# Side-chain swaps in a minibinder against a bacterial cupin protein

The target was a bacterial (S)-ureidoglycine aminohydrolase cupin domain-containing protein.

Target sequence: MSAADTVQMLTEDPNRAVTPTLSDYDAHSEGWSETEFQVETGPSTVAGRWVGEPGWVEFDSWPYREFCVIVSGRVAVESSDGTQRFEYGPGDAFTIPQGFSGRWVTLEPTRKVFIGVTE

Starting binder sequence: SMTPQELLEFLRSIVKDAIAAYKRGATPGDVERLRARLRLAKREAEELRQAVAPYDFDQFAVFRLIARAEEKIQDAADQ

Folding the sequences together gives this model.
Amino acid sequence: MSAADTVQMLTEDPNRAVTPTLSDYDAHSEGWSETEFQVETGPSTVAGRWVGEPGWVEFDSWPYREFCVIVSGRVAVESSDGTQRFEYGPGDAFTIPQGFSGRWVTLEPTRKVFIGVTE
Amino acid sequence: SMTPQELLEFLRSIVKDAIAAYKRGATPGDVERLRARLRLAKREAEELRQAVAPYDFDQFAVFRLIARAEEKIQDAADQ
């Protein structure tokens, strides 16, 4: 039975943990620390958990539409053109559109659930 | 076949070469060769995703580098 045939909990499974390469971001705060737990993957999808410490990253053209739910902590998302800034805390759900350019700010130690879908 | 690390480096090389092609004034042939390399990278990525243990494959990194490569190749083509 493949992973695609199994009901599966999205957990912080250490066997699925990855840390994005920092040089792939446009910029990042000193000591940026994050772990992404990619529990389910498909040809156009990735879903799982994310853990981060306070800091920020800047990116250009986010690679997929990301659906986020904050489990604990607090984050802000800021657009590069300065027209959008929103803060999100526990229980908040939001999306980051594919192609978004901006900054992700982890304001406190944060955990989230995410689903990424590319076209 | 390619290892996960080799795939990421292959994708990074496409991004680097697309940026260089933009800077020097890419020909249609330059763009076509870059697109072909990216198509190969996409096929290798899906094969690896299915073949390796989950912790050995970083789907986010792959999606990010593909998107960046597509963007930079298109910039070179639009020149």
């Amino acid at each position: 039975m493949s992973a695609a045939d199994t009901v599966q909990m999205l957990t912080e499974d250490p066997n699925r943990a990855v840390t994005p390469t920092l040089s792939d971001y446009d910029a990042h705060s000193e000591g940026w620390s994050e772990t992404e737990f990619q529990v389910e993957t498909g040809p156009s999808t990735v879903a799982g958990r994310w853990v981060g410490e306070p800091g920020w990253v800047e990116f250009d053209s986010w690679p997929y539409r990301e659906f986020c739910v904050i489990v604990s902590g607090r984050v802000a998302v800021e657009s590069s053109d300065g027209t959008q800034r929103f803060e999100y805390g526990p229980g908040d759900a939001f999306t980051i559109p594919q192609g978004f350019s901006g900054r992700w700010v982890t304001l406190e130690p944060t955990r989230k659930v995410f689903i990424g879908v590319t076209e | 076949s390619m290892t996960p690390q080799e795939l990421l480096e292959f994708l990074r090389s496409i991004v680097k070469d697309a940026i260089a092609a933009y800077k020097r004034g890419a020909t249609p042939g330059d763009v076509e060769r870059l697109r072909a390399r990216l198509r190969l990278a996409k096929r290798e990525a899906e094969e690896l995703r299915q073949a390796v243990a989950p912790y050995d494959f970083d789907q986010f990194a792959v999606f990010r580098l593909i998107a960046r490569a597509e963007e930079k190749i298109q910039d070179a083509a639009d020149q």

All structures and binding outcomes described here were computed rather than measured.

## R49V

Replacing Arg49 with valine in the binder's second helix left the ranking about the same. The arginine had hydrogen-bonded to the target's Thr41 and rested against Thr41 and Gly42. Valine, short and nonpolar, met the target's Pro43 instead, and the binder shifted, losing some contacts and gaining others. These may have offset one another. The starting design remained the baseline.

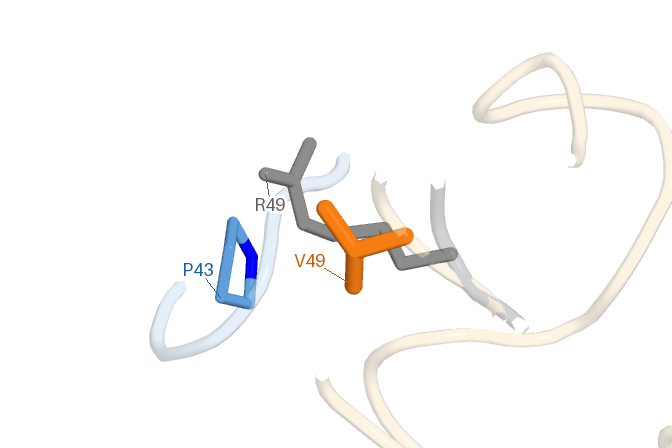
R49V beside the target's Pro43, with the old binder laid onto the new pose, the old side chain in gray, the new one in orange and the target in blue. Each close-up shows one of several predicted models, with close polar atoms joined by dashes; some don't hold up in repeat predictions, and the text doesn't count them.

## E46L

Leucine in place of Glu46, also in the second helix, was predicted to be harmless. Glutamate had lain against the target's Pro43, whereas leucine found no lasting partner. The binder shifted and gave up hydrogen bonds to the target's Thr41 and Gly42, while its Phe60 gained contact with the target's Val46 and Phe114, perhaps in compensation. The swap was not kept.

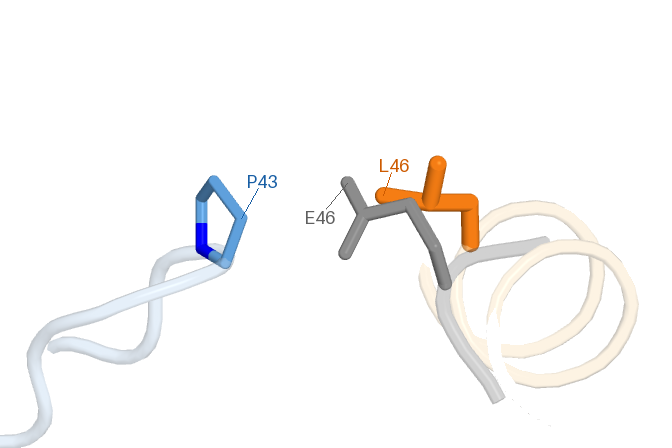
E46L next to the target's Pro43.

## Q59T

The variant with threonine for Gln59, in the binder's third helix, ranked lower. Glutamine had touched the target's Thr41 and Val46 and hydrogen-bonded to the backbone of Gly42, while its own backbone bonded to the target's Gln38. With threonine, the binder could not be placed reliably. A shorter, branched side chain probably could not span the same surface, and the baseline was retained.

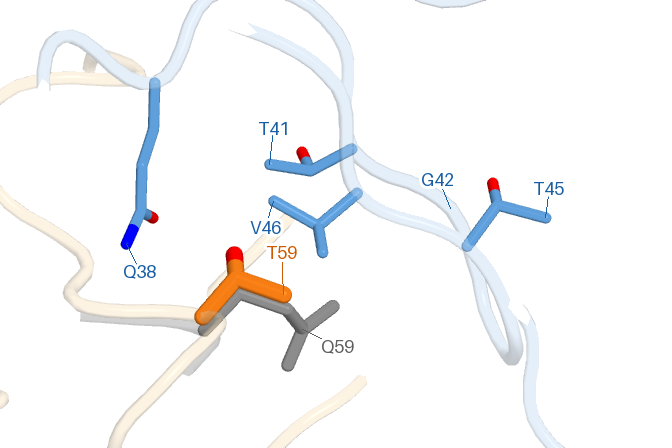
Q59T with the target's Gln38, Thr41, Gly42, Thr45 and Val46.

## Y55E

Swapping Tyr55 for glutamate, in the loop before the binder's third helix, was predicted to boost binding greatly. Tyrosine had leaned on the target's Asn15, and glutamate only grazed Asn15 and Arg16. Elsewhere, the backbone of the binder's Phe60 gained a hydrogen bond to the target's Gln38, and the binder's Arg64 reached the target's Phe59, although some contact with the target's Thr41 and Trp62 was lost.

A negative charge may suit the surroundings of the target's Arg16, but no salt bridge appeared, so the benefit may instead have come from a better seating of the adjoining helix. This variant became the baseline.

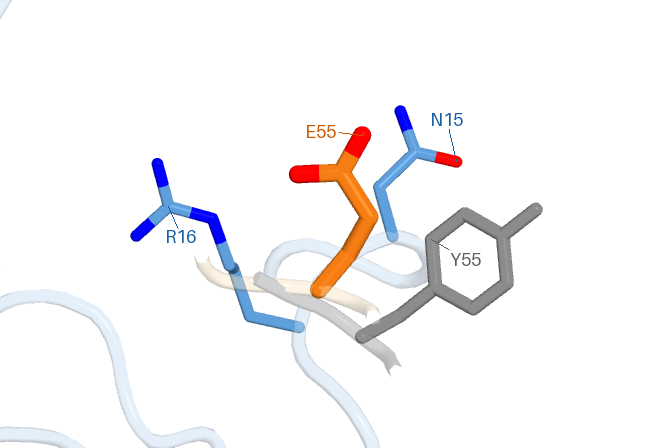
Y55E near the target's Asn15 and Arg16.

## F60W

With tryptophan replacing Phe60 in the third helix, the binder ranked level with the baseline. Phenylalanine had sat among the target's Glu36, Gln38, Val46, Tyr64 and Phe114, a partly polar, partly hydrophobic pocket. Tryptophan kept the backbone bond to Gln38 and added a hydrogen bond to Tyr64, but lost the packing against Gln38, Val46 and Phe114. The trade seemed even, and the swap was set aside.

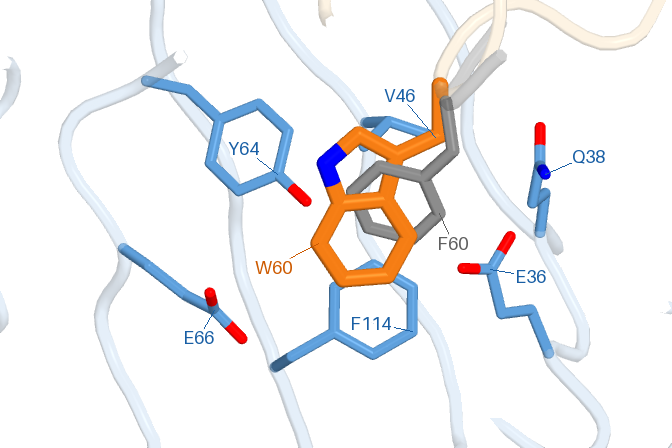
F60W among the target's Glu36, Gln38, Val46, Tyr64, Glu66 and Phe114.

## L65I

Changing Leu65 to isoleucine in the third helix was predicted to be very harmful. Leucine had rested on the target's Asp24, which isoleucine hardly reached. Despite some new contacts nearby, the binder also lost the hydrogen bonds from its Phe60 backbone to the target's Gln38 and from its Arg68 to the target's Ser23. Isoleucine branches closer to the backbone, which may have disturbed the way the helix lay on the target. Leu65 stayed.

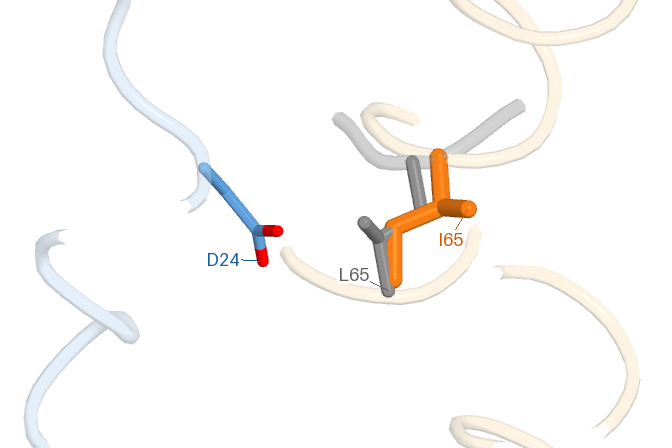
L65I beside the target's Asp24.

## L65R

Arginine at the same position ranked far below the baseline. It preserved the contact with the target's Asp24 and even formed a salt bridge to it. However, the binder's Arg12 lost its own bridge to that aspartate, and the binder's Arg68 again lost its bond to the target's Ser23. The new arginine appeared to compete for a partner that was already engaged, and it was not carried forward.

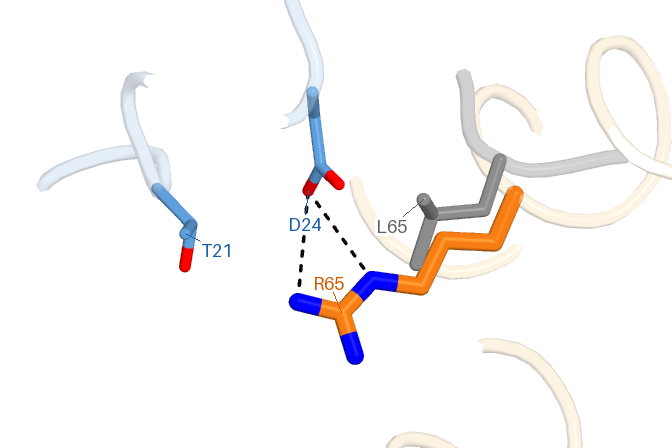
L65R with the target's Thr21 and Asp24.

## F63Y

The variant carrying tyrosine for Phe63, in the third helix, was predicted to bind far worse and was dropped. Phenylalanine had nestled against the target's Ser44, Thr45, Val46, Tyr64 and Thr118. Tyrosine adds only a hydroxyl, yet no dependable model of the complex emerged. The site may have lacked either room for that group or a well-placed hydrogen-bond partner.

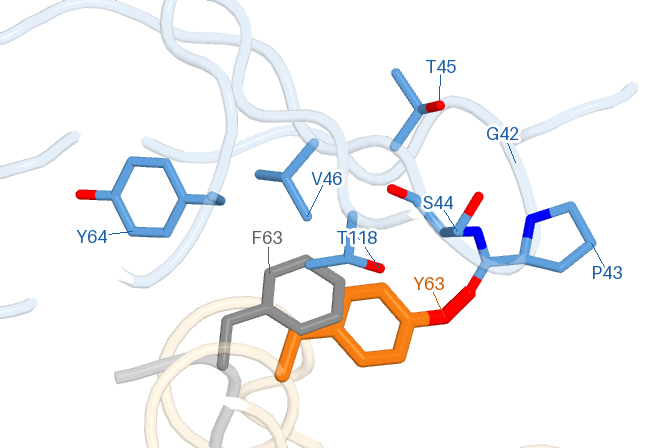
F63Y with the target's Gly42 through Val46, Tyr64 and Thr118.

## R64T

Threonine in place of the third helix's Arg64 was predicted to diminish binding sharply. Arginine had stretched along the target's Pro20, Tyr25, Phe59 and Pro63 and formed a salt bridge with Glu36. The variant's position on the target was uncertain. Threonine offers neither the length to cover those rings nor a charge to pair with the acid, and either loss could have mattered. Arg64 was retained.

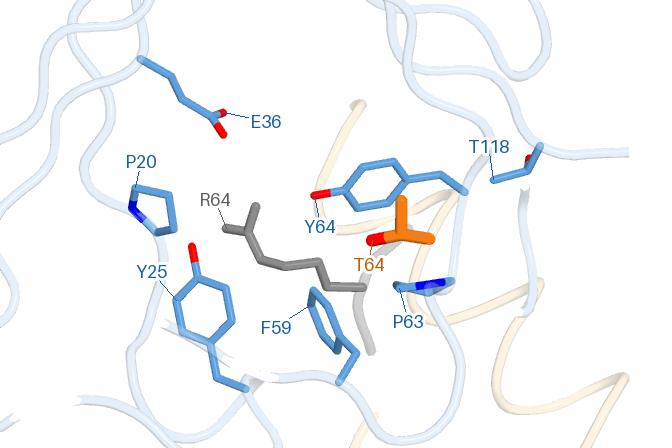
R64T among the target's Pro20, Tyr25, Glu36, Phe59, Pro63, Tyr64 and Thr118.

## R68N

One helical turn further along, swapping Arg68 for asparagine lowered the ranking. Arginine had made a salt bridge with the target's Asp26 and a hydrogen bond to the backbone of Ser23. Asparagine held no consistent contact, and the binder's Leu65 also parted from the target's Asp24. This acidic stretch seemed to favor a long, positive side chain. The baseline was unchanged.

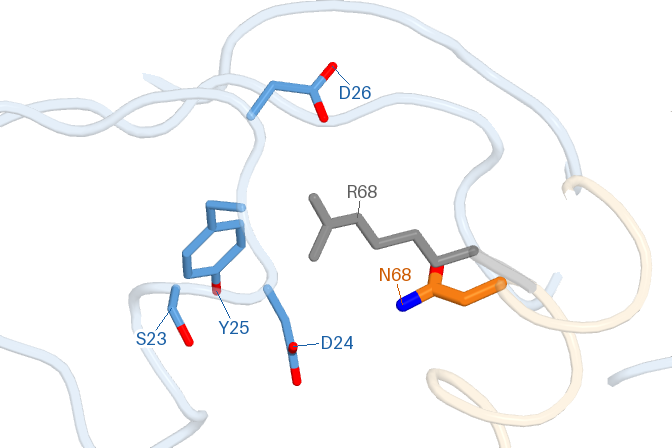
R68N alongside the target's Ser23, Asp24, Tyr25 and Asp26.

## E46M

Methionine at the binder's position 46 ranked far lower than the baseline's glutamate. Glu46 had touched the target's Pro43, and the variant yielded no convincing bound arrangement. That contact alone did not explain the result, since leucine had given it up without penalty, albeit before Y55E was present. Glutamate was kept.

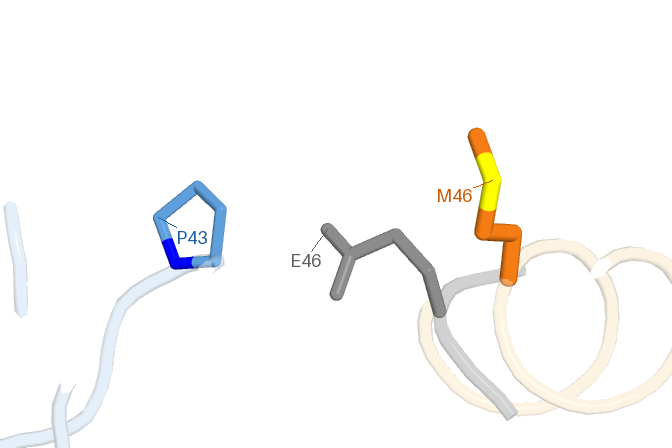
E46M next to the target's Pro43.

## F60H

Histidine in place of the binder's Phe60 was predicted to be harmful. It touched the same pocket residues as phenylalanine and added hydrogen bonds to the target's Glu36 and Tyr64, so its own contacts gave no clear reason. The cost may have lain elsewhere: the binder's Glu46, Phe63 and Arg68 lost contacts with the target's Pro43, Tyr64 and Ser23, respectively. The swap was not adopted.

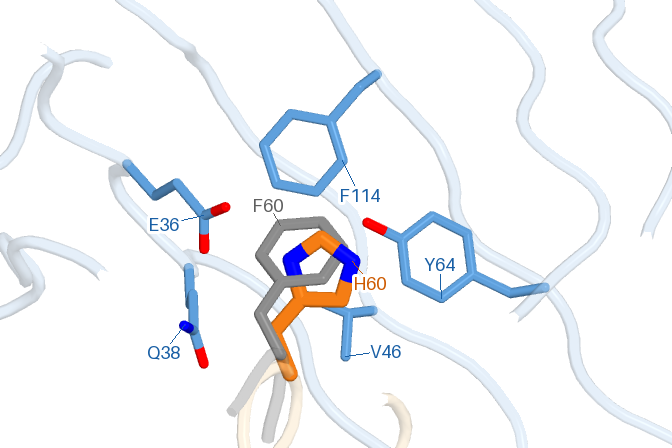
F60H among the target's Glu36, Gln38, Val46, Tyr64 and Phe114.

## F60R

With arginine at position 60, the binder was predicted to bind better. Like phenylalanine, arginine lay against the target's Glu36, Gln38, Val46 and Phe114 and kept the backbone bond to Gln38. It also formed salt bridges with the target's Glu36 and Glu66 and a hydrogen bond to Tyr64, although it came near the positive Lys112.

Tryptophan and histidine had also bonded to the target's Tyr64 without improving the ranking, so charge pairing was the likelier source of the gain. F60R joined Y55E in the baseline.

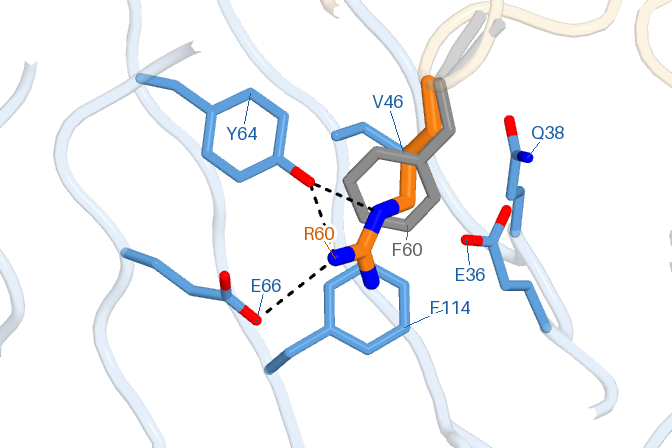
F60R among the target's Glu36, Gln38, Val46, Tyr64, Glu66 and Phe114.

## D58G

Replacing Asp58 with glycine, just before the binder's third helix, was predicted to diminish binding severely. Although close to the like charge of the target's Glu36, aspartate had touched the target's Val18 and hydrogen-bonded to Gln38. With glycine, the complex could not be modelled with confidence. Loss of the side chain, a more flexible loop, or both may have been responsible. Asp58 stayed.

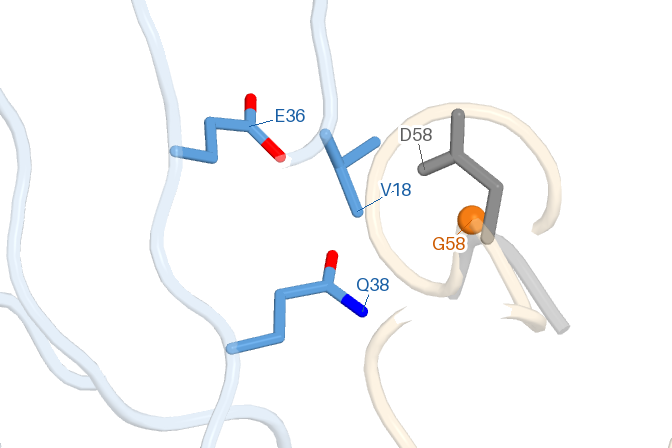
D58G with the target's Val18, Glu36 and Gln38.

## E71K

Reversing the charge of Glu71 with lysine, in the third helix, was predicted to be helpful. Glutamate had touched the target's Ser61, and lysine reached both Ser61 and Asp60. No salt bridge was seen for the lysine, but a positive side chain probably suited the neighborhood of that aspartate better than a negative one. E71K was added to the baseline.

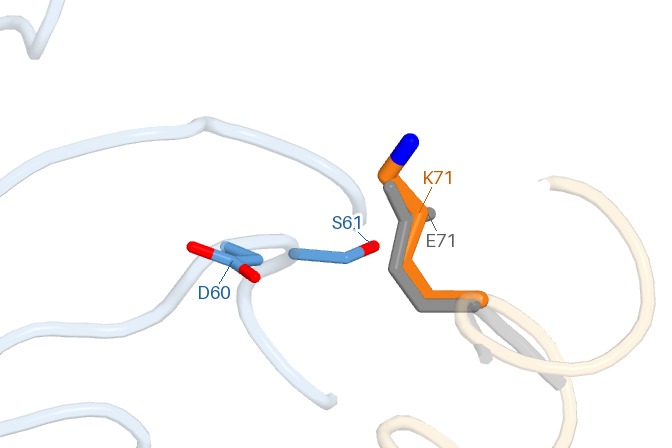
E71K beside the target's Asp60 and Ser61.

## A67G

Glycine for Ala67, in the third helix, made no appreciable difference to the ranking. Alanine's methyl group had rested on the target's Pro63, which glycine only brushed, while the binder's Arg60 gained packing against the target's Tyr64. The methyl contact seemed dispensable, but its removal offered no advantage and alanine remained.

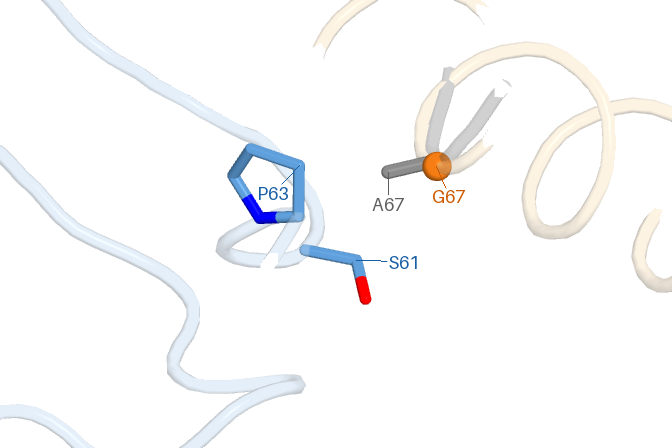
A67G near the target's Ser61 and Pro63.

## Y55E+F60R+E71K

The best design combined Y55E+F60R+E71K. It ranked far higher than the starting binder, and its interface was predicted with confidence.

Final binder sequence: SMTPQELLEFLRSIVKDAIAAYKRGATPGDVERLRARLRLAKREAEELRQAVAPEDFDQRAVFRLIARAEKKIQDAADQ

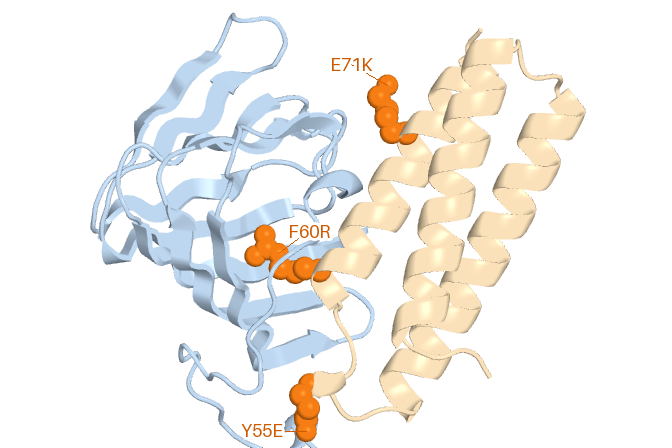
The whole final complex, with the target in pale blue, the binder in pale orange and the side chains that differ from the start as orange spheres.

## What the target wanted from a binder

The predictions favored an interface carried by the binder's third helix and the loop leading into it, with long, positive side chains facing the target's acids. The binder's Arg60 paired with the target's Glu36 and Glu66, its Arg64 with the target's Glu36, and its Arg68 with the target's Asp26, while its Lys71 lay beside the target's Asp60. The binder's Arg12 and Lys72 also formed salt bridges in the final model, but neither was varied.

Around those charges, the predictions favored a particular fit: glutamine at binder position 59, phenylalanine at 63 and leucine at 65. In the loop they preferred a hydrogen-bonding aspartate to glycine at 58, and glutamate to tyrosine at 55. Positions 49 and 67 tolerated the smaller residues tried, whereas 46 accepted leucine in one baseline but not methionine in another.

The swaps to avoid were those that shortened the side chains at binder positions 58, 59, 64 and 68, altered the shape of Phe63 or Leu65 even modestly, or set a new arginine in competition for the target's Asp24. Extra hydrogen bonds at position 60 were not enough by themselves. Predicted binding improved there only with a side chain that both packed into the pocket and paired with its acidic residues.